# A nanobody against a DUF433 domain-containing protein

An aspartate marked the site, its negative charge set on a helix with a methionine close by on either side in the sequence. The target was a bacterial DUF433 domain-containing protein, and the binder was a nanobody of 124 residues. The structures described here, and every verdict on whether an edit helped binding, hurt it or left it alone, came from computation rather than measurement.

Target sequence: MQFARITTNPQKMGGVPCIRSLRIPVTTVFGMFADGMRDQEILQALPDLEAEDIQEVLQYVATTLRVNSEAQGLKEVVQQTVKETMNNVLKKEKITFLNL

Starting nanobody: QVQLQESGGGLVQTGGSLRLSCKASGRTEDILLMAWSRQAPGKQREFVASIRWEGGSTYYSGSVKGRFTVSRDNAKETVYLQMNDLKPEDSAVYYCAAYLFASDDSSDGPGHYWGRGTQVTVSS

Here is the predicted structure of the unmutated complex.
Amino acid sequence: MQFARITTNPQKMGGVPCIRSLRIPVTTVFGMFADGMRDQEILQALPDLEAEDIQEVLQYVATTLRVNSEAQGLKEVVQQTVKETMNNVLKKEKITFLNL
Amino acid sequence: QVQLQESGGGLVQTGGSLRLSCKASGRTEDILLMAWSRQAPGKQREFVASIRWEGGSTYYSGSVKGRFTVSRDNAKETVYLQMNDLKPEDSAVYYCAAYLFASDDSSDGPGHYWGRGTQVTVSS
């Protein structure tokens, strides 16, 4: 287990990853960064957080995005193969818009 | 789901004042923190001010401290940003954001929501 400060409990809060025993999701803290808050501003706004929590949030998100990107690539290949079999028409190399 | 609607932006002279509003609707019971941020053309979005939903404690960026005040109307689910002594460098689109606790009802909602923004233009 790489993330001692991140808790996932399938029985509580829908199983979303949260910081320690707080009800604060990883995605909530990451959203604060995305909106232009810096780590010091987050800690001042949410004094229950610690600087180490913020470091783990960033590492957790980076790890999760890498794993999901790899899994999404495989999922997309499977989905594309099914589409080509059903269409029986043109090979389309381009993906101009991303799937979810 | 939380929806946010900003209002109160406009054109004002240097030294003037404006009051922005951000009305929250939907599942507001899960809100942990509300914040204002702003973005001028070609610049990065920057934090302006925040207020805890419970208890009402506030925090301000250094660039606005002493000039701006964030507050909440307990009865209306609305957060305000009172902007005094406005300067041309305060011109930007101002965004309201809501940051949430984990929801007991859903595992998959976003951790935060934001509005479409309201333009503030300070003329010299």

Residues are numbered sequentially along each chain, with no antibody numbering scheme. In the starting model, that aspartate, the target's Asp35, formed a salt bridge with the nanobody's framework Arg45 and a hydrogen bond with its Tyr99. CDR3 lay along the target's loops at Met13 and Arg23 to Pro25, while CDR1 and CDR2 reached the stretch from the target's Glu41 to Leu46. All edits were made in the nanobody, and each variant was built on the running best and compared with it.

## CDR2 and the target's Leu46

The first variant carried R52S, and predicted affinity decreased. The nanobody's Arg52, in CDR2, had rested against the target's Leu46, whereas serine made no lasting contact. Arginine offers a long aliphatic stem as well as a charged tip, and serine was probably too short to replace it. The starting design remained the running best.

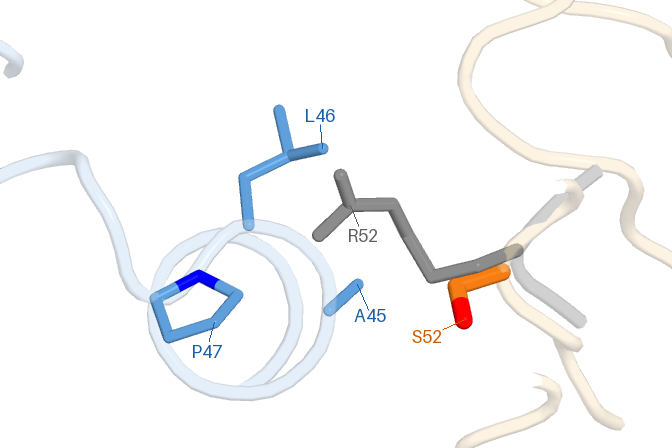
R52S is shown near the target's Ala45, Leu46 and Pro47, with the old side chain in gray, the new one in orange and target residues in blue. These views use one predicted model apiece and draw its polar contacts as dashes; the description keeps to bonds found in a majority of the models.

L33A/E54R/F101V came out ahead in the prediction. In CDR1, Ala33 only grazed the target's Ala45 and Leu46, where leucine had leaned on Ala45. In CDR3, Val101 kept phenylalanine's contact with the target's Arg23 but lost Ile24. Position 54, in CDR2, had no stable partner before or after.

Elsewhere, the nanobody's Ser37 met the target's Asp35, and its Arg52 left the target's Leu46 to lie against Ala45 and hydrogen-bond to the backbone of Gln44. Smaller side chains may have let the surfaces settle differently, though no single edit could be credited. All three were carried forward.

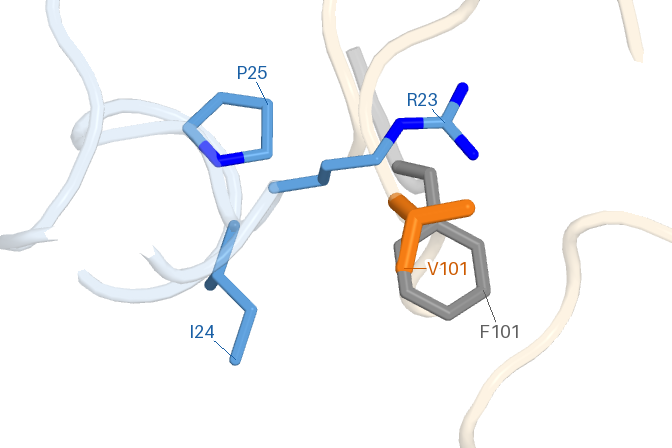
F101V is shown with the target's Arg23, Ile24 and Pro25.

## The Asp35 helix and the Arg23 loop

L32S/G55D/Y59W/H112R was favored by the calculation. In CDR3, His112 had touched the target's Gly31 and hydrogen-bonded to Asp35. Arg112 stayed against Gly31, bonded to its backbone and formed a salt bridge with Asp35. A guanidinium group suits such a spot because it can donate hydrogen bonds to a carbonyl and a carboxylate at once.

In CDR2, Trp59 covered the target's Glu41 and Gln44 as tyrosine had, and position 55 stayed free of steady contacts. In CDR1, Ser32 gave up leucine's contacts with the target's Ile24 and Leu46, merely brushing Ala45 and Leu46, while the nanobody's Val101 now reached Ile24. The salt bridge was a plausible contributor, but the gain belonged to the group, which became the running best.

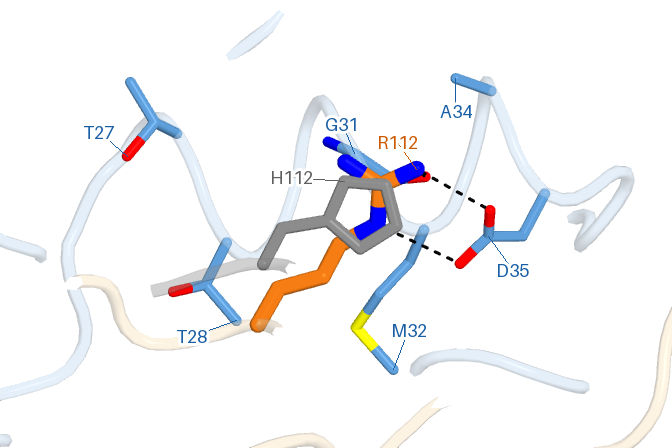
H112R is shown with target residues including Thr28, Gly31 and Asp35.

V101M brought a large predicted loss. Valine had sat against the target's Ile24, whereas methionine lay against Arg23. The nanobody's Ala102 gained backbone bonds to that arginine, but its Ser103 lost one, and its Asp105 lost hold of the target's Lys12 and Met13. The longer side chain apparently shifted the rest of CDR3, so a compact residue seemed to suit this position. Valine was retained.

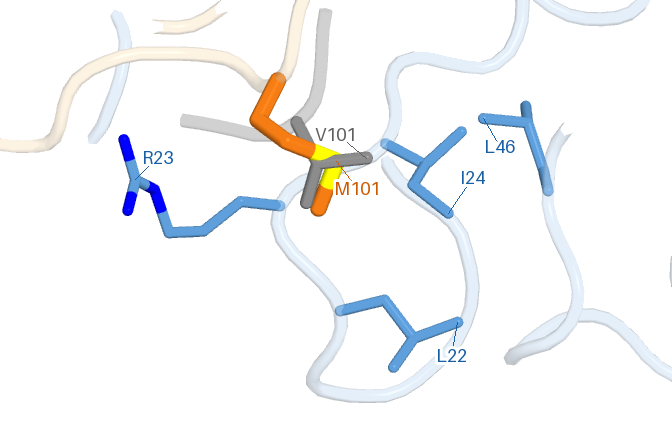
V101M is shown with the target's Leu22, Arg23, Ile24 and Leu46.

## The face around Gln44

With R52L/W59Y/S107T, predicted affinity decreased sharply, and no reliable binding pose emerged. In the running best, Arg52 bonded to the backbone of the target's Gln44 and lay against Pro47, Trp59 covered the target's Glu41 and Gln44, and Ser107 in CDR3 touched the target's Met13. A leucine side chain cannot donate that hydrogen bond, which was one possible cause among the three edits. None was kept.

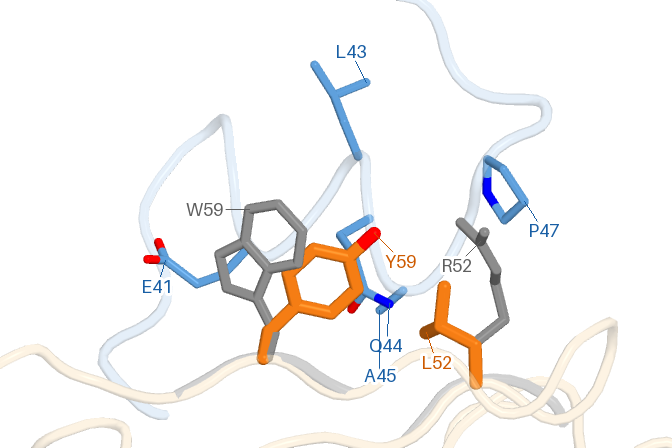
W59Y and R52L are shown near the target's Glu41, Gln44 and Pro47, with the variant laid onto the earlier design's pose.

E29F/S32L/W59Y came out behind in the prediction. Position 29, in CDR1, engaged the target with neither side chain. Leu32 recovered its hydrophobic contacts with the target's Ile24 and Leu46, but Val101 lost Ile24, suggesting that these two nanobody residues competed for it. Tyr59 touched the target's Gln44 without tryptophan's contact with Glu41. Restoring hydrophobic contacts had not been enough, and the variant was set aside.

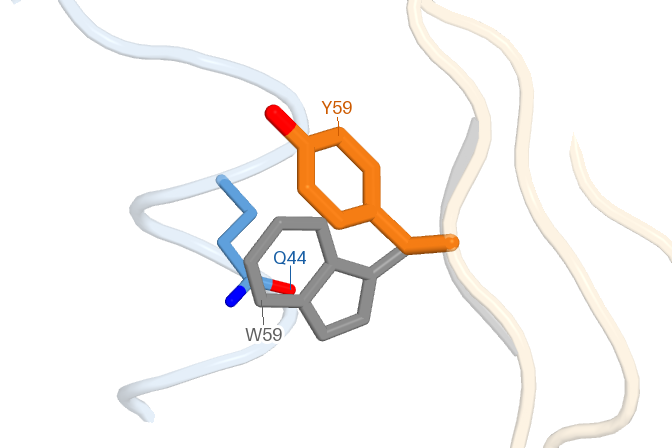
W59Y is shown with the target's Gln44, with the old binder laid onto the new pose.

S50R was strongly disfavored by the calculation. Ser50, in CDR2, had hydrogen-bonded to the target's Gln44, and with arginine there the complex could not be modelled with confidence. A small hydroxyl can serve where two surfaces come close, and arginine probably needed more room than was available. Serine stayed.

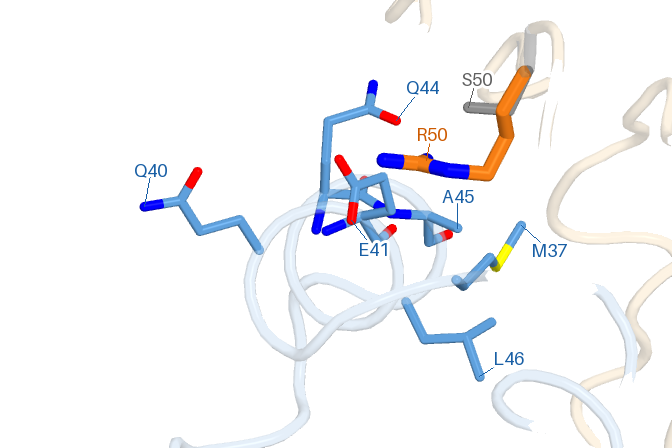
S50R is shown near the target's Met37, Glu41, Gln44 and Ala45, with the variant laid onto the earlier design's pose.

## Positions 110 to 112 of CDR3

For R112K, predicted affinity decreased steeply, and the model offered no dependable pose. Lysine preserved the positive charge but lacked the flat, branched group with which arginine had engaged both the target's Gly31 backbone and Asp35. Since histidine had earlier supported a pose, arginine was not the only workable residue, but shape and hydrogen-bond geometry seemed to matter beyond charge. Arginine was retained.

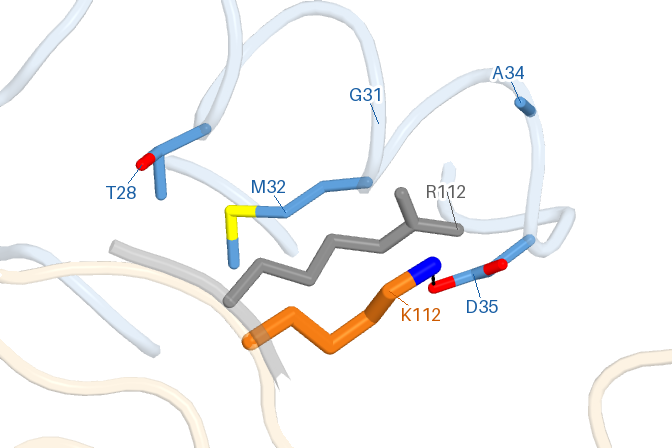
R112K is shown with target residues including Gly31, Met32 and Asp35.

S50G/R52V/S103Q/G111Y gave a large predicted loss. Tyr111 spread over the target's Met13, Pro25 and Thr28, where glycine had made only glancing contact, and Gln103 preserved the backbone hydrogen bond to the target's Arg23. However, Gly50 and Val52 both gave up hydrogen bonds to the target's Gln44, and the nanobody's Arg45 lost its salt bridge with the target's Asp35. The new aromatic contacts apparently could not offset these polar losses, and the edits were dropped.

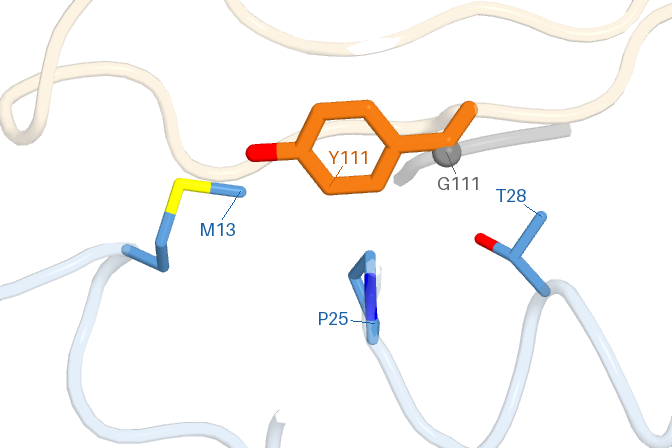
G111Y is shown with the target's Met13, Pro25 and Thr28.

P110R produced a predicted gain. Neither proline nor arginine at this position held a steady contact with the target. Further along the loop, though, the nanobody's Asp105 gained a salt bridge with the target's Lys12, and its Ser107 formed a backbone hydrogen bond with the target's Gly14. Proline restricts the backbone, so replacing it may have let CDR3 lie more closely along the target. This variant became the running best.

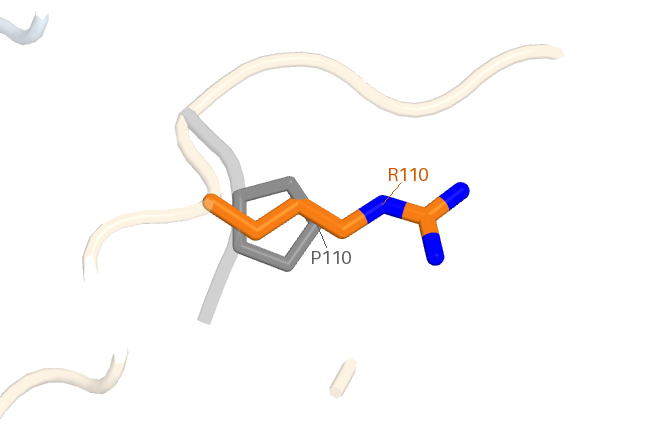
P110R is shown with no target residue close enough to be drawn.

## The middle of CDR3 and its CDR2 neighbors

R52H/V101I/D104L fell far behind in the prediction and yielded no trustworthy pose. Histidine lacked the reach of Arg52, which had spanned the target's Gln44 backbone and Pro47. Isoleucine added bulk where Val101 met the target's Ile24, and leucine replaced an Asp104 that only skimmed the target's Met13 and Arg23. The first two edits echoed earlier losses at those positions, but the cause could not be isolated, and the running best stood.

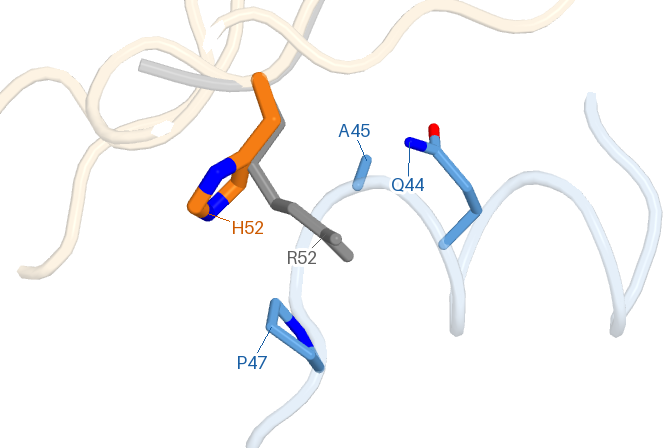
R52H is shown near the target's Gln44, Ala45 and Pro47, with the variant laid onto the earlier design's pose.

S57N/S103T/D104G was heavily disfavored by the calculation. In CDR2, Asn57 lost serine's faint contact with the target's Gln44. Thr103 no longer made the backbone hydrogen bond to the target's Arg23, and Gly104 stayed as marginal as aspartate had been. A branched residue beside a flexible glycine may have altered the loop, although the contacts explained little of so large a drop. These edits were discarded.

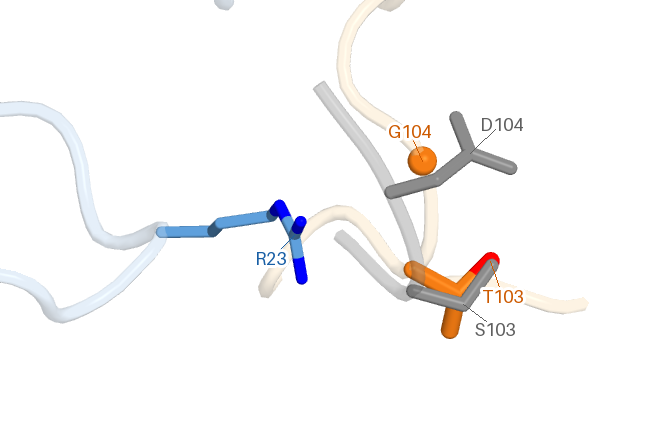
D104G and S103T are shown with the target's Arg23.

With R52S/L100I/D104Q, predicted affinity decreased greatly. Ser52 touched the target's Ala45 but lost arginine's contacts with Gln44 and Pro47. Ile100 gained a backbone hydrogen bond to the target's Thr28, and Gln104 remained peripheral. In the framework, Arg45 and Phe47 lost packing against the target's Asp35 and Glu41, respectively. R52S had already been disfavored alone, making it a likely contributor, and the variant went no further.

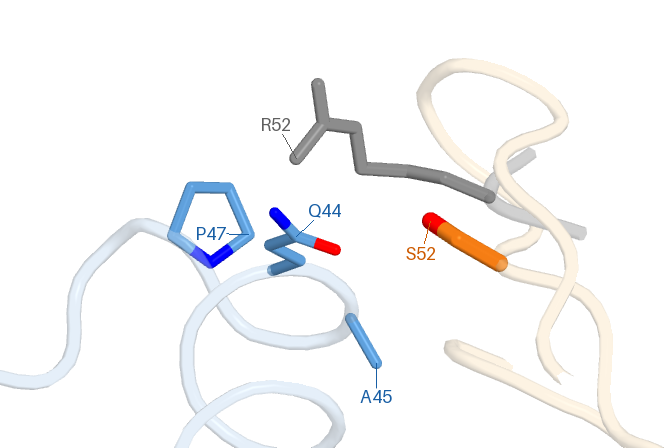
R52S is shown with the target's Gln44, Ala45 and Pro47.

Y99M/D105E/S107D led to a large predicted loss, with no credible pose. Tyr99 had laid its ring against the target's Thr28, Met32 and Met37 while hydrogen-bonding to Asp35, a double role methionine was ill suited to fill. Asp105 had formed salt bridges with the target's Lys12 and Arg23, and Ser107 had lain against the target's Met13 and bonded to the Gly14 backbone. Lengthening one acid and adding another nearby may also have disturbed the loop. The earlier residues were kept.

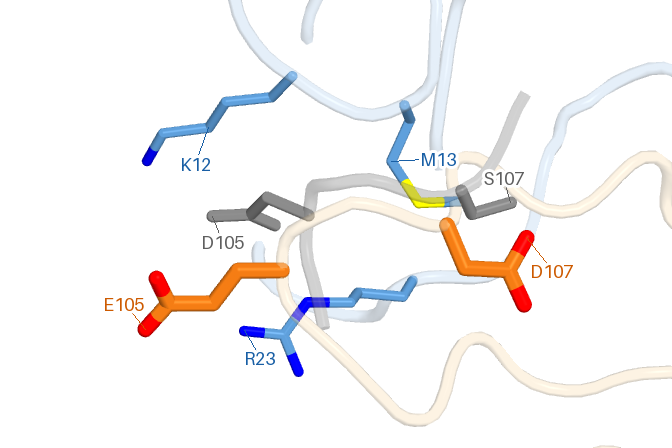
D105E and S107D are shown near the target's Lys12, Met13 and Arg23, with the variant laid onto the earlier design's pose.

W59H/S103W/G111S came out far behind in the prediction. His59 kept tryptophan's contacts with the target's Glu41 and Gln44, including a hydrogen bond to Glu41, and added Gln40. Trp103 retained the backbone bond to the target's Arg23, while Ser111 touched the target's Pro25 and bonded to Thr28. The clearest loss was the salt bridge from the nanobody's Asp105 to the target's Lys12, so the contacts only partly explained the result. The running best was unchanged.

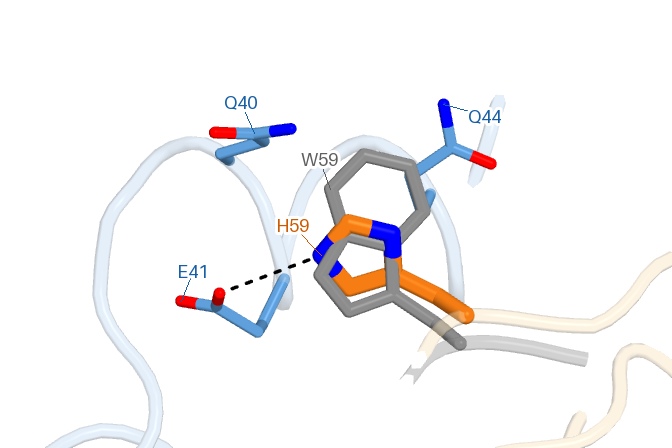
W59H is shown with the target's Gln40, Glu41 and Gln44.

D104E left predicted affinity about the same. Glutamate, like aspartate, only brushed the target's Met13 and Arg23. Keeping the charge at this peripheral position presumably disturbed little, and Asp104 was retained.

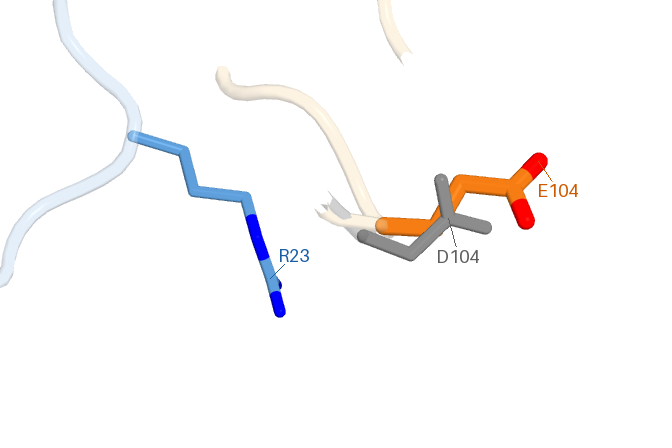
D104E is shown with the target's Arg23.

## What the target wants from a binder

The best design overall was the variant that introduced P110R, which carried L32S/L33A/E54R/G55D/Y59W/F101V/P110R/H112R relative to the start. Its predicted affinity was far higher than the starting design's, and its interface was modelled with confidence.

Final nanobody: QVQLQESGGGLVQTGGSLRLSCKASGRTEDISAMAWSRQAPGKQREFVASIRWRDGSTWYSGSVKGRFTVSRDNAKETVYLQMNDLKPEDSAVYYCAAYLVASDDSSDGRGRYWGRGTQVTVSS

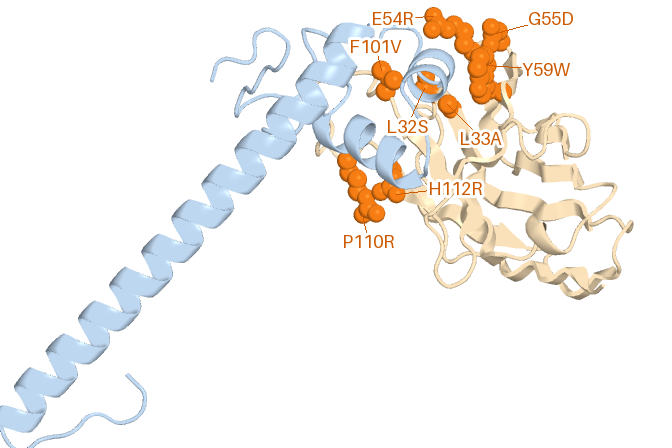
The whole final complex is shown with the target in pale blue, the binder in pale orange and the side chains that differ from the start as orange spheres.

Around the target's Asp35, the predictions favored salt bridges from the nanobody's Arg45 and Arg112 and a hydrogen bond from its Tyr99. The rings of the nanobody's Tyr99 and Phe47 covered the neighboring methionine patch. At the target's Glu41 to Pro47, the favored combination was a small polar residue at nanobody position 50, a long arginine at 52 and a broad tryptophan at 59, although the tryptophan was never tested alone.

Along the target's loops, the predictions favored a compact valine at nanobody position 101 against the target's Ile24. Backbone hydrogen bonds from nanobody positions 102, 103, 105 and 107 secured CDR3, with an aspartate at 105 meeting the target's Lys12 and Arg23. Arginine was preferred to proline at 110, apparently through an effect on the loop.

The edits to avoid, as predicted, were arginine at 50, shorter side chains at 52, methionine at 101 and lysine at 112. Extra local contacts did not rescue variants that lost the salt bridges to the target's Asp35 or Lys12.